# Editing an antibody against a PepSY-like domain

A protein surface made of a helix end, short loops and neighboring strands poses a mixed chemical problem. Its nonpolar side chains need close cover, while its polar groups need new partners wherever water is displaced. The target here, a beta-lactamase-inhibitor-like PepSY-like domain-containing protein from Bacteroidota, presented such a surface to an antibody Fv.

Target sequence: MSSTCSKHDDMVSGSTTVSSSSVPSAVTGSFNTRYPTASGQIEWEKENGNTYKVKFFLGAQRWQAIFGSDGSFISEKMI

Starting heavy and light chains: VH: DVKLQESGGGSVKLGGSLKLSCVVSGFTFSSYDMSWVRQTPEKRLELVAVISIYGDDTYYPDNVKGRFTISRDNAENTLYLQMSSLKSEDTALYYCARDDPRDGAMDYWGQGTSVTVSS VL: DIQLTQSPASLAVSLGQRATISCRASQSVIRRGVNLLHWYQHKPGQPPKLLIKYASTLESGVPARFSGSGSGTDFTLNIHPVEEEDTATYYCQHFYLMLTTFGGGTKLEIK

Here is the predicted structure of the unmutated complex.
């Protein structure tokens, strides 16, 4: 094990945090349509396989959803 | 098949108490907010209470706040409404409804349980 | 709080004609570009049934003769052609941050 804890396995996980401006409009449109009450900090990650993960709040509950780059809904879960 | 079944309604005198239950099946109960909605004799629909997925957030309109308590038992797939200090205006048909936290739509409702408050 | 005013309070429509039901919000119901306004049908002796989400999106199994339109504060539910089974009270609903409000209802009778 490395002596530094700052080294991460994110390269193994295959996701990259991205700004909302780099998310395709089909994806942000689908997000806004599916979760019109989403609140809190909206965080986007680009996944391997050309999909996008978004993290957000519905009320006090933290959620995650995954969309295809064409805006198709793939999955959601509470986190 | 999604099913919601209310029980516990009845006749009660002013100032009295009742506890309503709603047993659900056919969906993952712990993935939805739940609501109690009542239909008054004047045929109005009114929200009575809402409870979040884990029960850590609740909402009550002013006319029932402090008198009604919504709760849920996710292990038993059961929603509750404890009503106390009942008033004549609480006379209604009480429904439980599955409440989508994404948009507030209530896509499944029970058959309702009747509450009559009399002097 | 947003108030929803429905009109008319009641209407009678001949079989096969168009029923038009209005819902007006005291302020805009748009969130993230979407109209957070839903429509319900409540037939006597049955629980309410969700018909339309987001002003215009029909729920699965709802006949195509039902349609919704409008944006912001003014919304319309249309039923064309009306059928005998459409006798019911219709309600609009708005939701925001756990607060749900319903319109006062519009009773539709088929004559």
């Amino acid at each position: 094990m490395s002596s530094t804890c700052s080294k991460h396995d994110d390269m193994v996980s295959g996701s990259t945090t991205v700004s909302s401006s780099s998310v395709p409009s089909a994806v942000t449109g689908s997000f806004n349509t599916r979760y019109p009450t989403a609140s809190g900090q909206i965080e986007w990650e680009k996944e391997n396989g050309n999909t996008y993960k978004v993290k957000f709040f519905l009320g006090a509950q933290r959620w995650q959803a995954i969309f295809g780059s064409d805006g198709s809904f793939i999955s959601e879960k509470m986190i | 098949d999604v099913k919601l079944q209310e029980s516990g309604g009845g006749s009660v005198k002013l100032g009295g108490s009742l506890k309503l239950s709603c047993v659900v099946s056919g969906f993952t109960f712990s993935s939805y907010d739940m609501s109690w909605v009542r239909q008054t004799p004047e045929k109005r629909l009114e929200l009575v209470a809402v409870i979040s997925i884990y029960g850590d957030d609740t909402y009550y309109p002013d006319n029932v706040k402090g008198r009604f308590t919504i709760s849920r038992d996710n292990a038993e797939n059961t929603l509750y409404l404890q009503m106390s200090s009942l008033k004549s205006e609480d006379t209604a048909l009480y429904y439980c409804a599955r409440d989508d936290p994404r948009d507030g739509a209530m896509d499944y409702w029970g058959q309702g349980t009747s509450v009559t408050v009399s002097s | 709080d947003i108030q929803l005013t429905q009109s008319p309070a009641s209407l009678a429509v001949s079989l096969g004609q168009r029923a038009t039901i209005s819902c007006r919000a005291s302020q805009s119901v748009i969130r993230r570009g979407v109209n957070l306004l839903h429509w319900y049908q409540h037939k006597p002796g049955q629980p309410p049934k969700l018909l339309i989400k987001y002003a215009s999106t029909l729920e699965s199994g709802v006949p195509a003769r039902f349609s919704g339109s409008g944006s912001g504060t003014d919304f319309t539910l249309n039923i064309h052609p009306v059928e005998e089974e459409d006798t019911a009270t219709y309600y609009c609903q708005h939701f925001y941050l756990m607060l749900t409000t319903f319109g006062g209802g519009t009773k539709l009778e088929i004559k």

Nothing was tested at the bench; all structures and effects on binding were computed. Residues are numbered sequentially along each chain, without an antibody numbering scheme, and binder residues are labeled heavy or light.

## 1. Light F95Y

When light F95Y was introduced into the starting design, predicted binding held steady. Both rings rested against target T37 from CDR-L3, so the added hydroxyl apparently offered nothing new. Phenylalanine stayed.

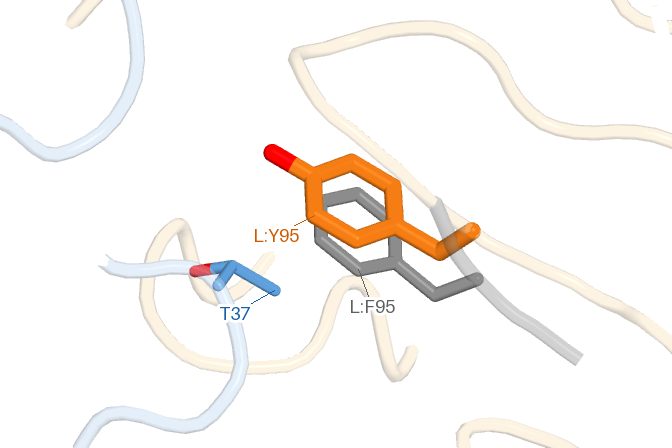
Light F95Y beside target T37, with the old side chain gray, the new one orange and target residues blue. Each close-up shows one of several predicted models, with close polar atoms joined by dashes; the discussion ignores those that don't recur across predictions.

## 2. Heavy D57E

Heavy D57E against the starting design was a predicted tie. The longer glutamate kept the CDR-H2 contact with target A60 and added a hydrogen bond to its backbone. Such a bond may merely replace one to water. Aspartate was retained.

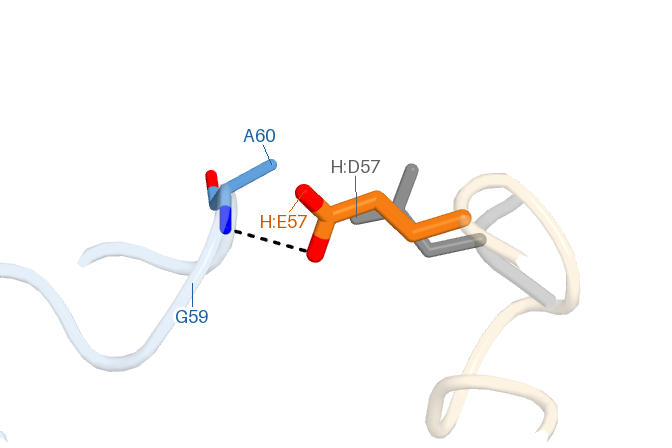
Heavy D57E with target G59 and A60.

## 3. Light V34A

Judged against the starting design, the light V34A variant had a looser predicted hold. Valine in CDR-L1 had lain against target P36, whereas the alanine variant could not be placed reliably. Losing two methyl groups probably left the proline ring poorly covered, and valine stayed.

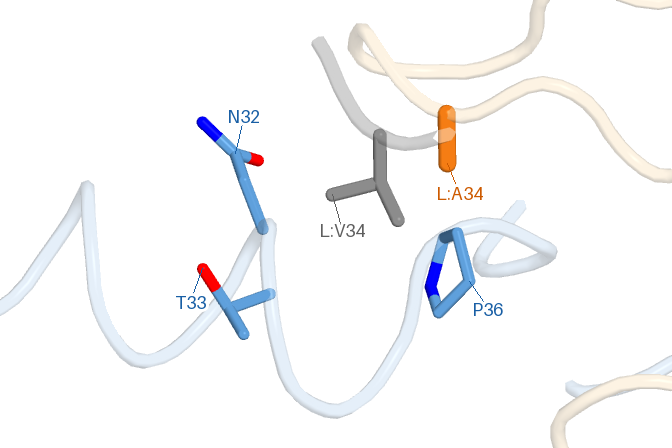
Light V34A with target N32, T33 and P36.

## 4. Heavy Y54S

The heavy Y54S form was predicted to bind better than the starting design and became the best design so far. Tyrosine had pressed against target Q61, which serine only grazed, while neighboring heavy I53 gained contact with target W63. Removing the rigid ring may have let CDR-H2 settle more comfortably.

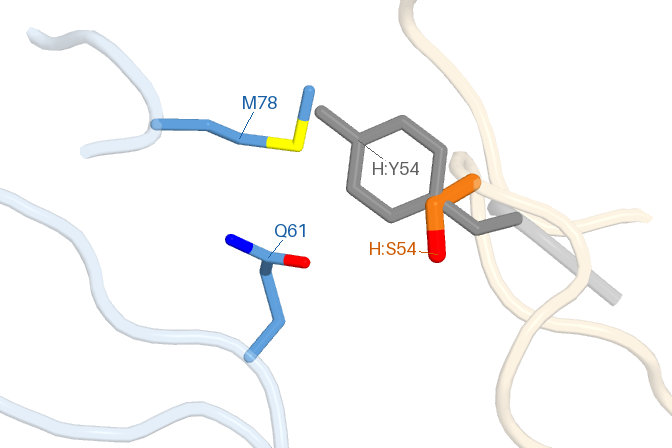
Heavy Y54S with target Q61 and M78.

## 5. Heavy S54N and light R32W

When heavy S54N and light R32W were introduced, predicted binding declined sharply, and neither was kept. No dependable pose emerged. Heavy S54 had little contact to lose, but light R32 had hydrogen-bonded to target N32 and the A38 backbone while lying along P36. That made the arginine's loss the likelier cause, though it was not isolated.

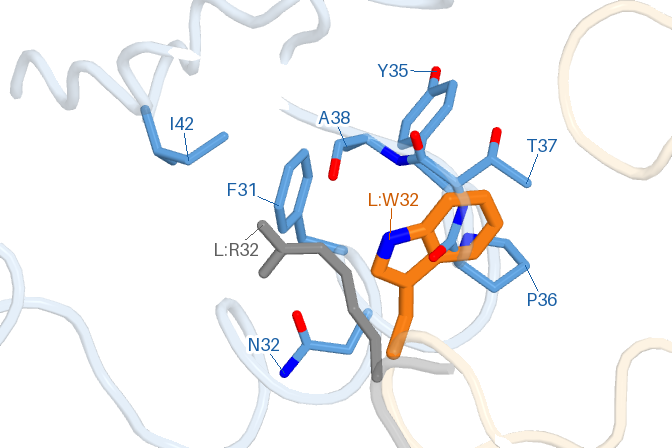
Light R32W, overlaid on the earlier design's pose, with target N32, P36 and A38.

## 6. Light R31K and L97V

Light R31K with L97V tied with the best design so far in predicted binding. Lysine weakened the arginine's contact with target P36, and valine lost leucine's faint touch on target S39. Both contacts seemed peripheral, and the pair was not adopted.

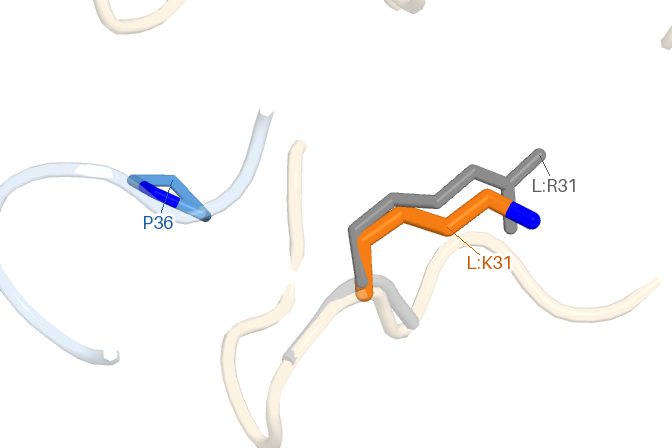
Light R31K beside target P36.

## 7. Heavy D103S and light M98F

With heavy D103S and light M98F, the modelled hold was firmer, and both edits were carried forward. Neither old residue had touched the target consistently. Serine now brushed target T37, and phenylalanine lay against target G59, where the absence of a side chain can let a ring approach the backbone.

Light Y54 also gained target P36, while light R31 lost its close contact there and heavy I53 lost target W63. The credit belonged to the pair.

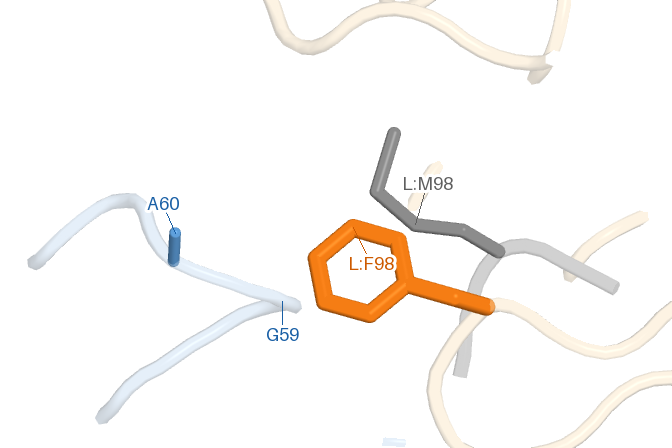
Light M98F with target G59 and A60.

## 8. Heavy S54K

The heavy S54K form was predicted to perform on a par with the best design so far. Serine by now made no lasting contact, and lysine only skimmed target Q61, perhaps because its flexible chain could turn toward solvent. Serine remained.

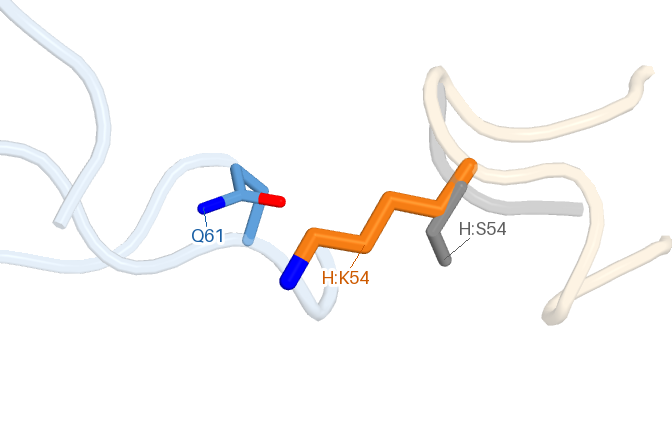
Heavy S54K beside target Q61.

## 9. Light L36P

When light L36P was introduced, predicted binding fell steeply, and the edit was dropped. Leucine had covered target P36 and T37, but the proline variant had no reliable placement. Proline reaches less far and constrains the backbone, either of which could have spoiled the fit.

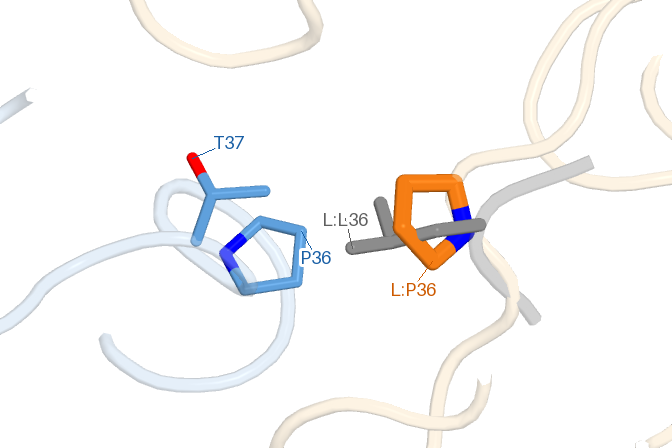
Light L36P with target P36 and T37.

## 10. Heavy R102N and S103F

Heavy R102N with S103F lost by a wide predicted margin to the best design so far, and its pose was uncertain. In CDR-H3, arginine had formed a salt bridge with target E76, leaned on target Y35 and made a backbone hydrogen bond with target T37. Asparagine was probably too short to reach the glutamate, and phenylalanine may have crowded the spot where serine brushed T37. Both were discarded.

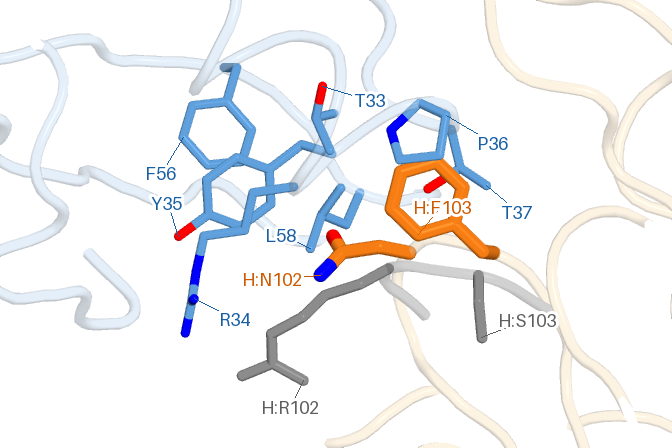
Heavy R102N and S103F, overlaid on the earlier design's pose, with target R34, Y35 and T37.

## 11. Light L36Y

The light L36Y variant's predicted hold was far looser than that of the best design so far. Leucine's contacts with target P36 and T37 gave way to an unresolved pose. Since both proline and the larger tyrosine fared badly, this position appeared to need leucine's size and shape, and leucine stayed.

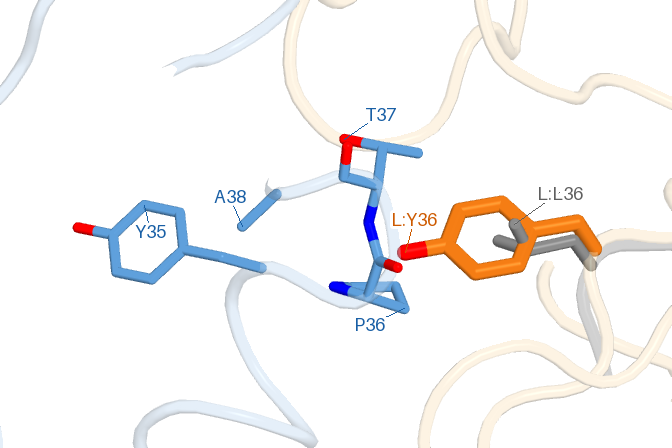
Light L36Y, overlaid on the earlier design's pose, with target Y35, P36, T37 and A38.

## 12. Light R32Q and F98M

The form carrying light R32Q and F98M was predicted to perform far worse and was set aside without a trustworthy pose. Glutamine can hydrogen-bond but may lack arginine's reach to target N32 and A38. The reversion to methionine also removed the ring from target G59, so the blame could not be divided.

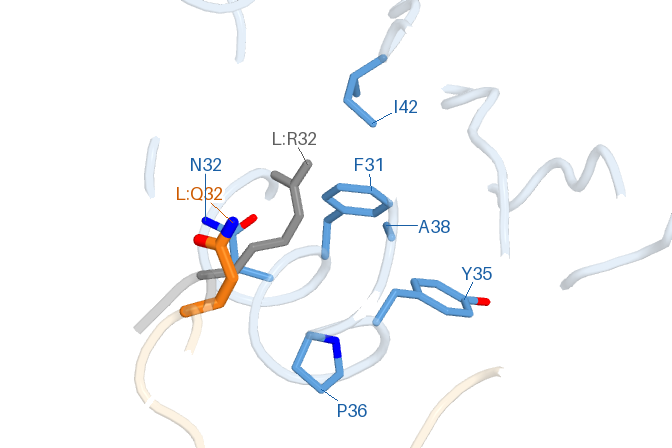
Light R32Q with target N32, P36 and A38.

## 13. Heavy R102M

When heavy R102M was introduced alone, predicted binding dropped heavily and the pose became doubtful. Methionine removed a positive charge near target R34, but it could not replace the salt bridge to target E76. A polar partner for that carboxylate seemed important, and the edit was rejected.

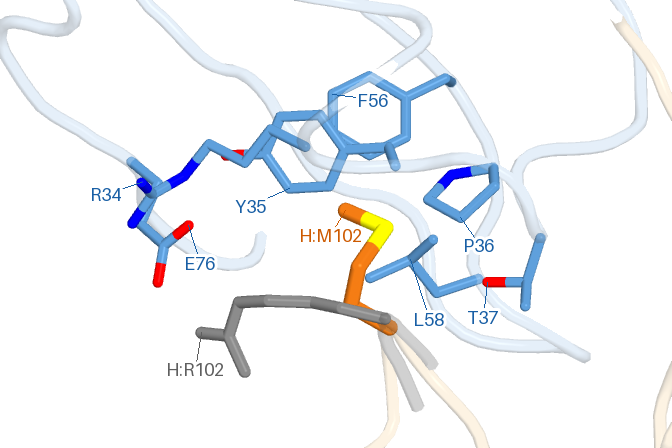
Heavy R102M, overlaid on the earlier design's pose, with target R34, Y35 and E76.

## 14. Light R31K, R32Q, L97I and F98L

Light R31K, R32Q, L97I and F98L together left a large predicted advantage with the best design so far. The complex could not be modelled with confidence, and none was kept. Light positions 31 and 97 had contributed little contact, so suspicion fell again on losing the arginine bonded to target N32 and A38 and the ring on target G59.

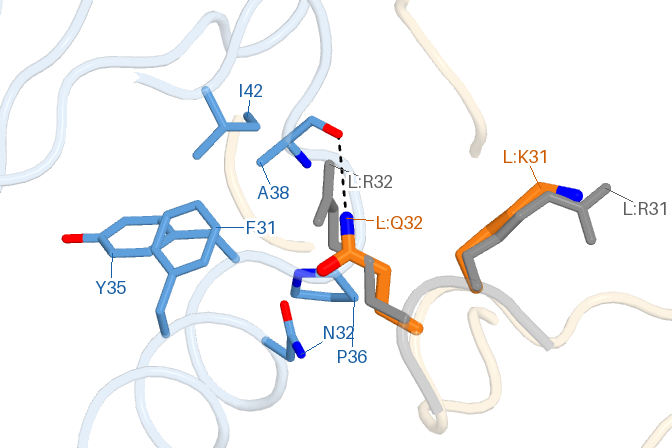
Light R32Q and R31K with target N32, P36 and A38.

## 15. Light Y54R and F95I

With light Y54R and F95I, the predicted hold was looser, so both aromatic residues stayed. In CDR-L2, arginine only grazed target T33 and P36, where tyrosine had sat against the proline. Isoleucine failed to maintain phenylalanine's contact with target T37, and light F98 lost target G59. Broad rings probably covered this surface better.

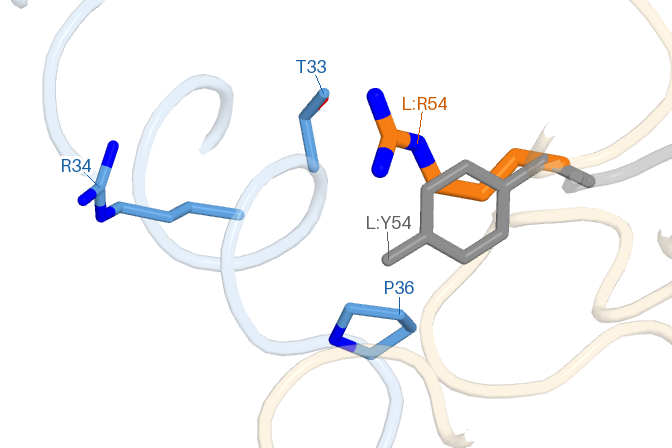
Light Y54R with target T33, R34 and P36.

## 16. Heavy S31R, I53M and R102Y with light L97N

The form combining heavy S31R, I53M and R102Y with light L97N was predicted to outperform the best design so far, and all four edits were kept. Heavy R31 in CDR-H1 turned a faint touch on target M78 into close contact. Heavy M53 kept M78 and added target Q61, while light position 97 still had no stable contact.

Heavy Y102 preserved the backbone bond with target T37, fitted against target Y35, W63 and E76, and hydrogen-bonded to E76. Unlike methionine, it could satisfy the carboxylate, and unlike arginine, it put no positive charge near target R34. This was a plausible contribution, but no edit was tested separately.

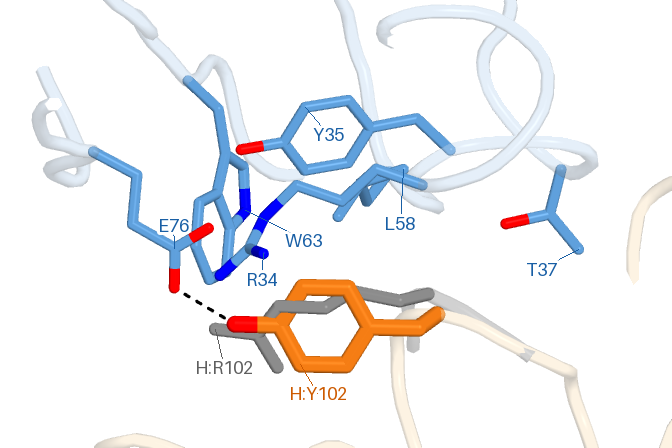
Heavy R102Y with target R34, Y35, T37, W63 and E76.

## 17. Heavy S54K and light R31N

When heavy S54K and light R31N were introduced, predicted binding declined greatly, and both were dropped. Lysine again skimmed target Q61, and asparagine replaced a marginal touch on target P36 with a hydrogen bond to its backbone. These contacts did not explain the loss. Heavy S54K had been neutral before, but its neighbors had since changed.

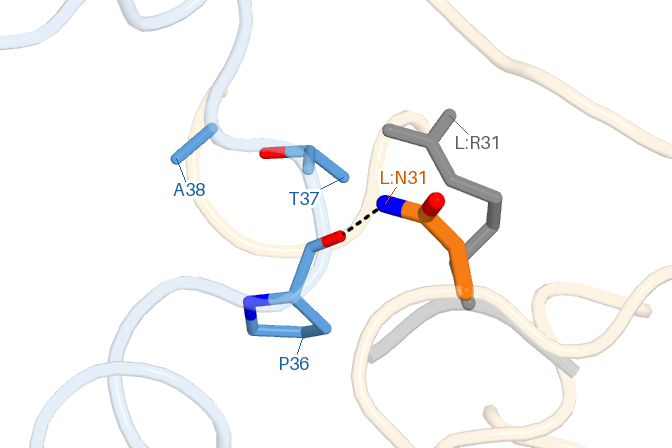
Light R31N with target P36, T37 and A38.

## 18. Heavy S52I and S103I with light R32F and F95Y

Heavy S52I and S103I with light R32F and F95Y fell far behind the best design so far in predicted binding, with no credible pose. The isoleucines added bulk where serines had lightly touched target A60 and T37, and phenylalanine could not supply light R32's side-chain hydrogen bonds. Light F95Y had been neutral alone, making it the least likely cause. None was adopted.

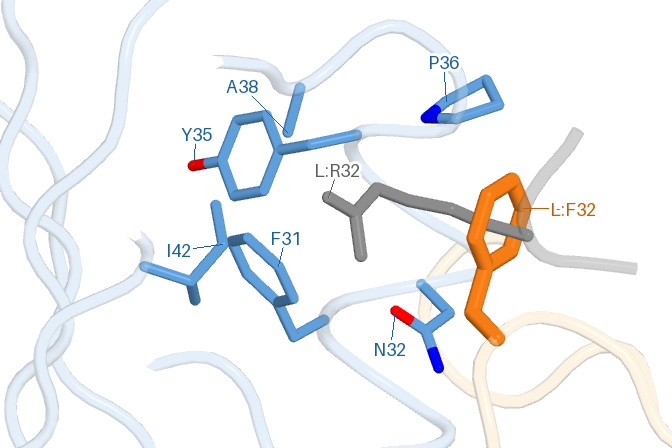
Light R32F with target N32, P36 and A38.

## What this target wants from a binder

The best design overall was variant 16, carrying heavy S31R, I53M, Y54S, R102Y and D103S with light L97N and M98F. It had a confidently modelled interface and was predicted to bind far better than the start.

Final heavy and light chains: VH: DVKLQESGGGSVKLGGSLKLSCVVSGFTFSRYDMSWVRQTPEKRLELVAVISMSGDDTYYPDNVKGRFTISRDNAENTLYLQMSSLKSEDTALYYCARDDPYSGAMDYWGQGTSVTVSS VL: DIQLTQSPASLAVSLGQRATISCRASQSVIRRGVNLLHWYQHKPGQPPKLLIKYASTLESGVPARFSGSGSGTDFTLNIHPVEEEDTATYYCQHFYNFLTTFGGGTKLEIK

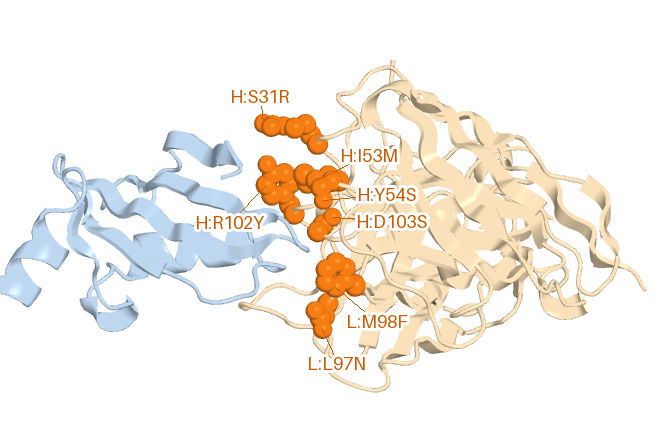
The final complex, with the target pale blue, the binder pale orange and side chains that differ from the start as orange spheres.

The predictions favored close nonpolar cover of target P36 and T37, supplied by light V34, L36, Y54 and F95, with light F98 against target G59 and A60. They also favored arginine at light 32 for bonding to target N32 and A38. Every replacement there fared badly, although always alongside other edits.

Heavy P101 and Y102 held target T37 through backbone hydrogen bonds. Heavy position 102 appeared to need a long side chain able to donate a hydrogen bond to target E76, as arginine and tyrosine did. Long, flexible residues at heavy 31 and 53 covered target M78 in the best design, and serine at heavy 54 was preferred to tyrosine.

The predictions argued against shrinking light V34, putting proline or tyrosine at light 36, or leaving target E76 without a polar partner. An extra hydrogen bond at the edge of the site was not enough to improve predicted binding.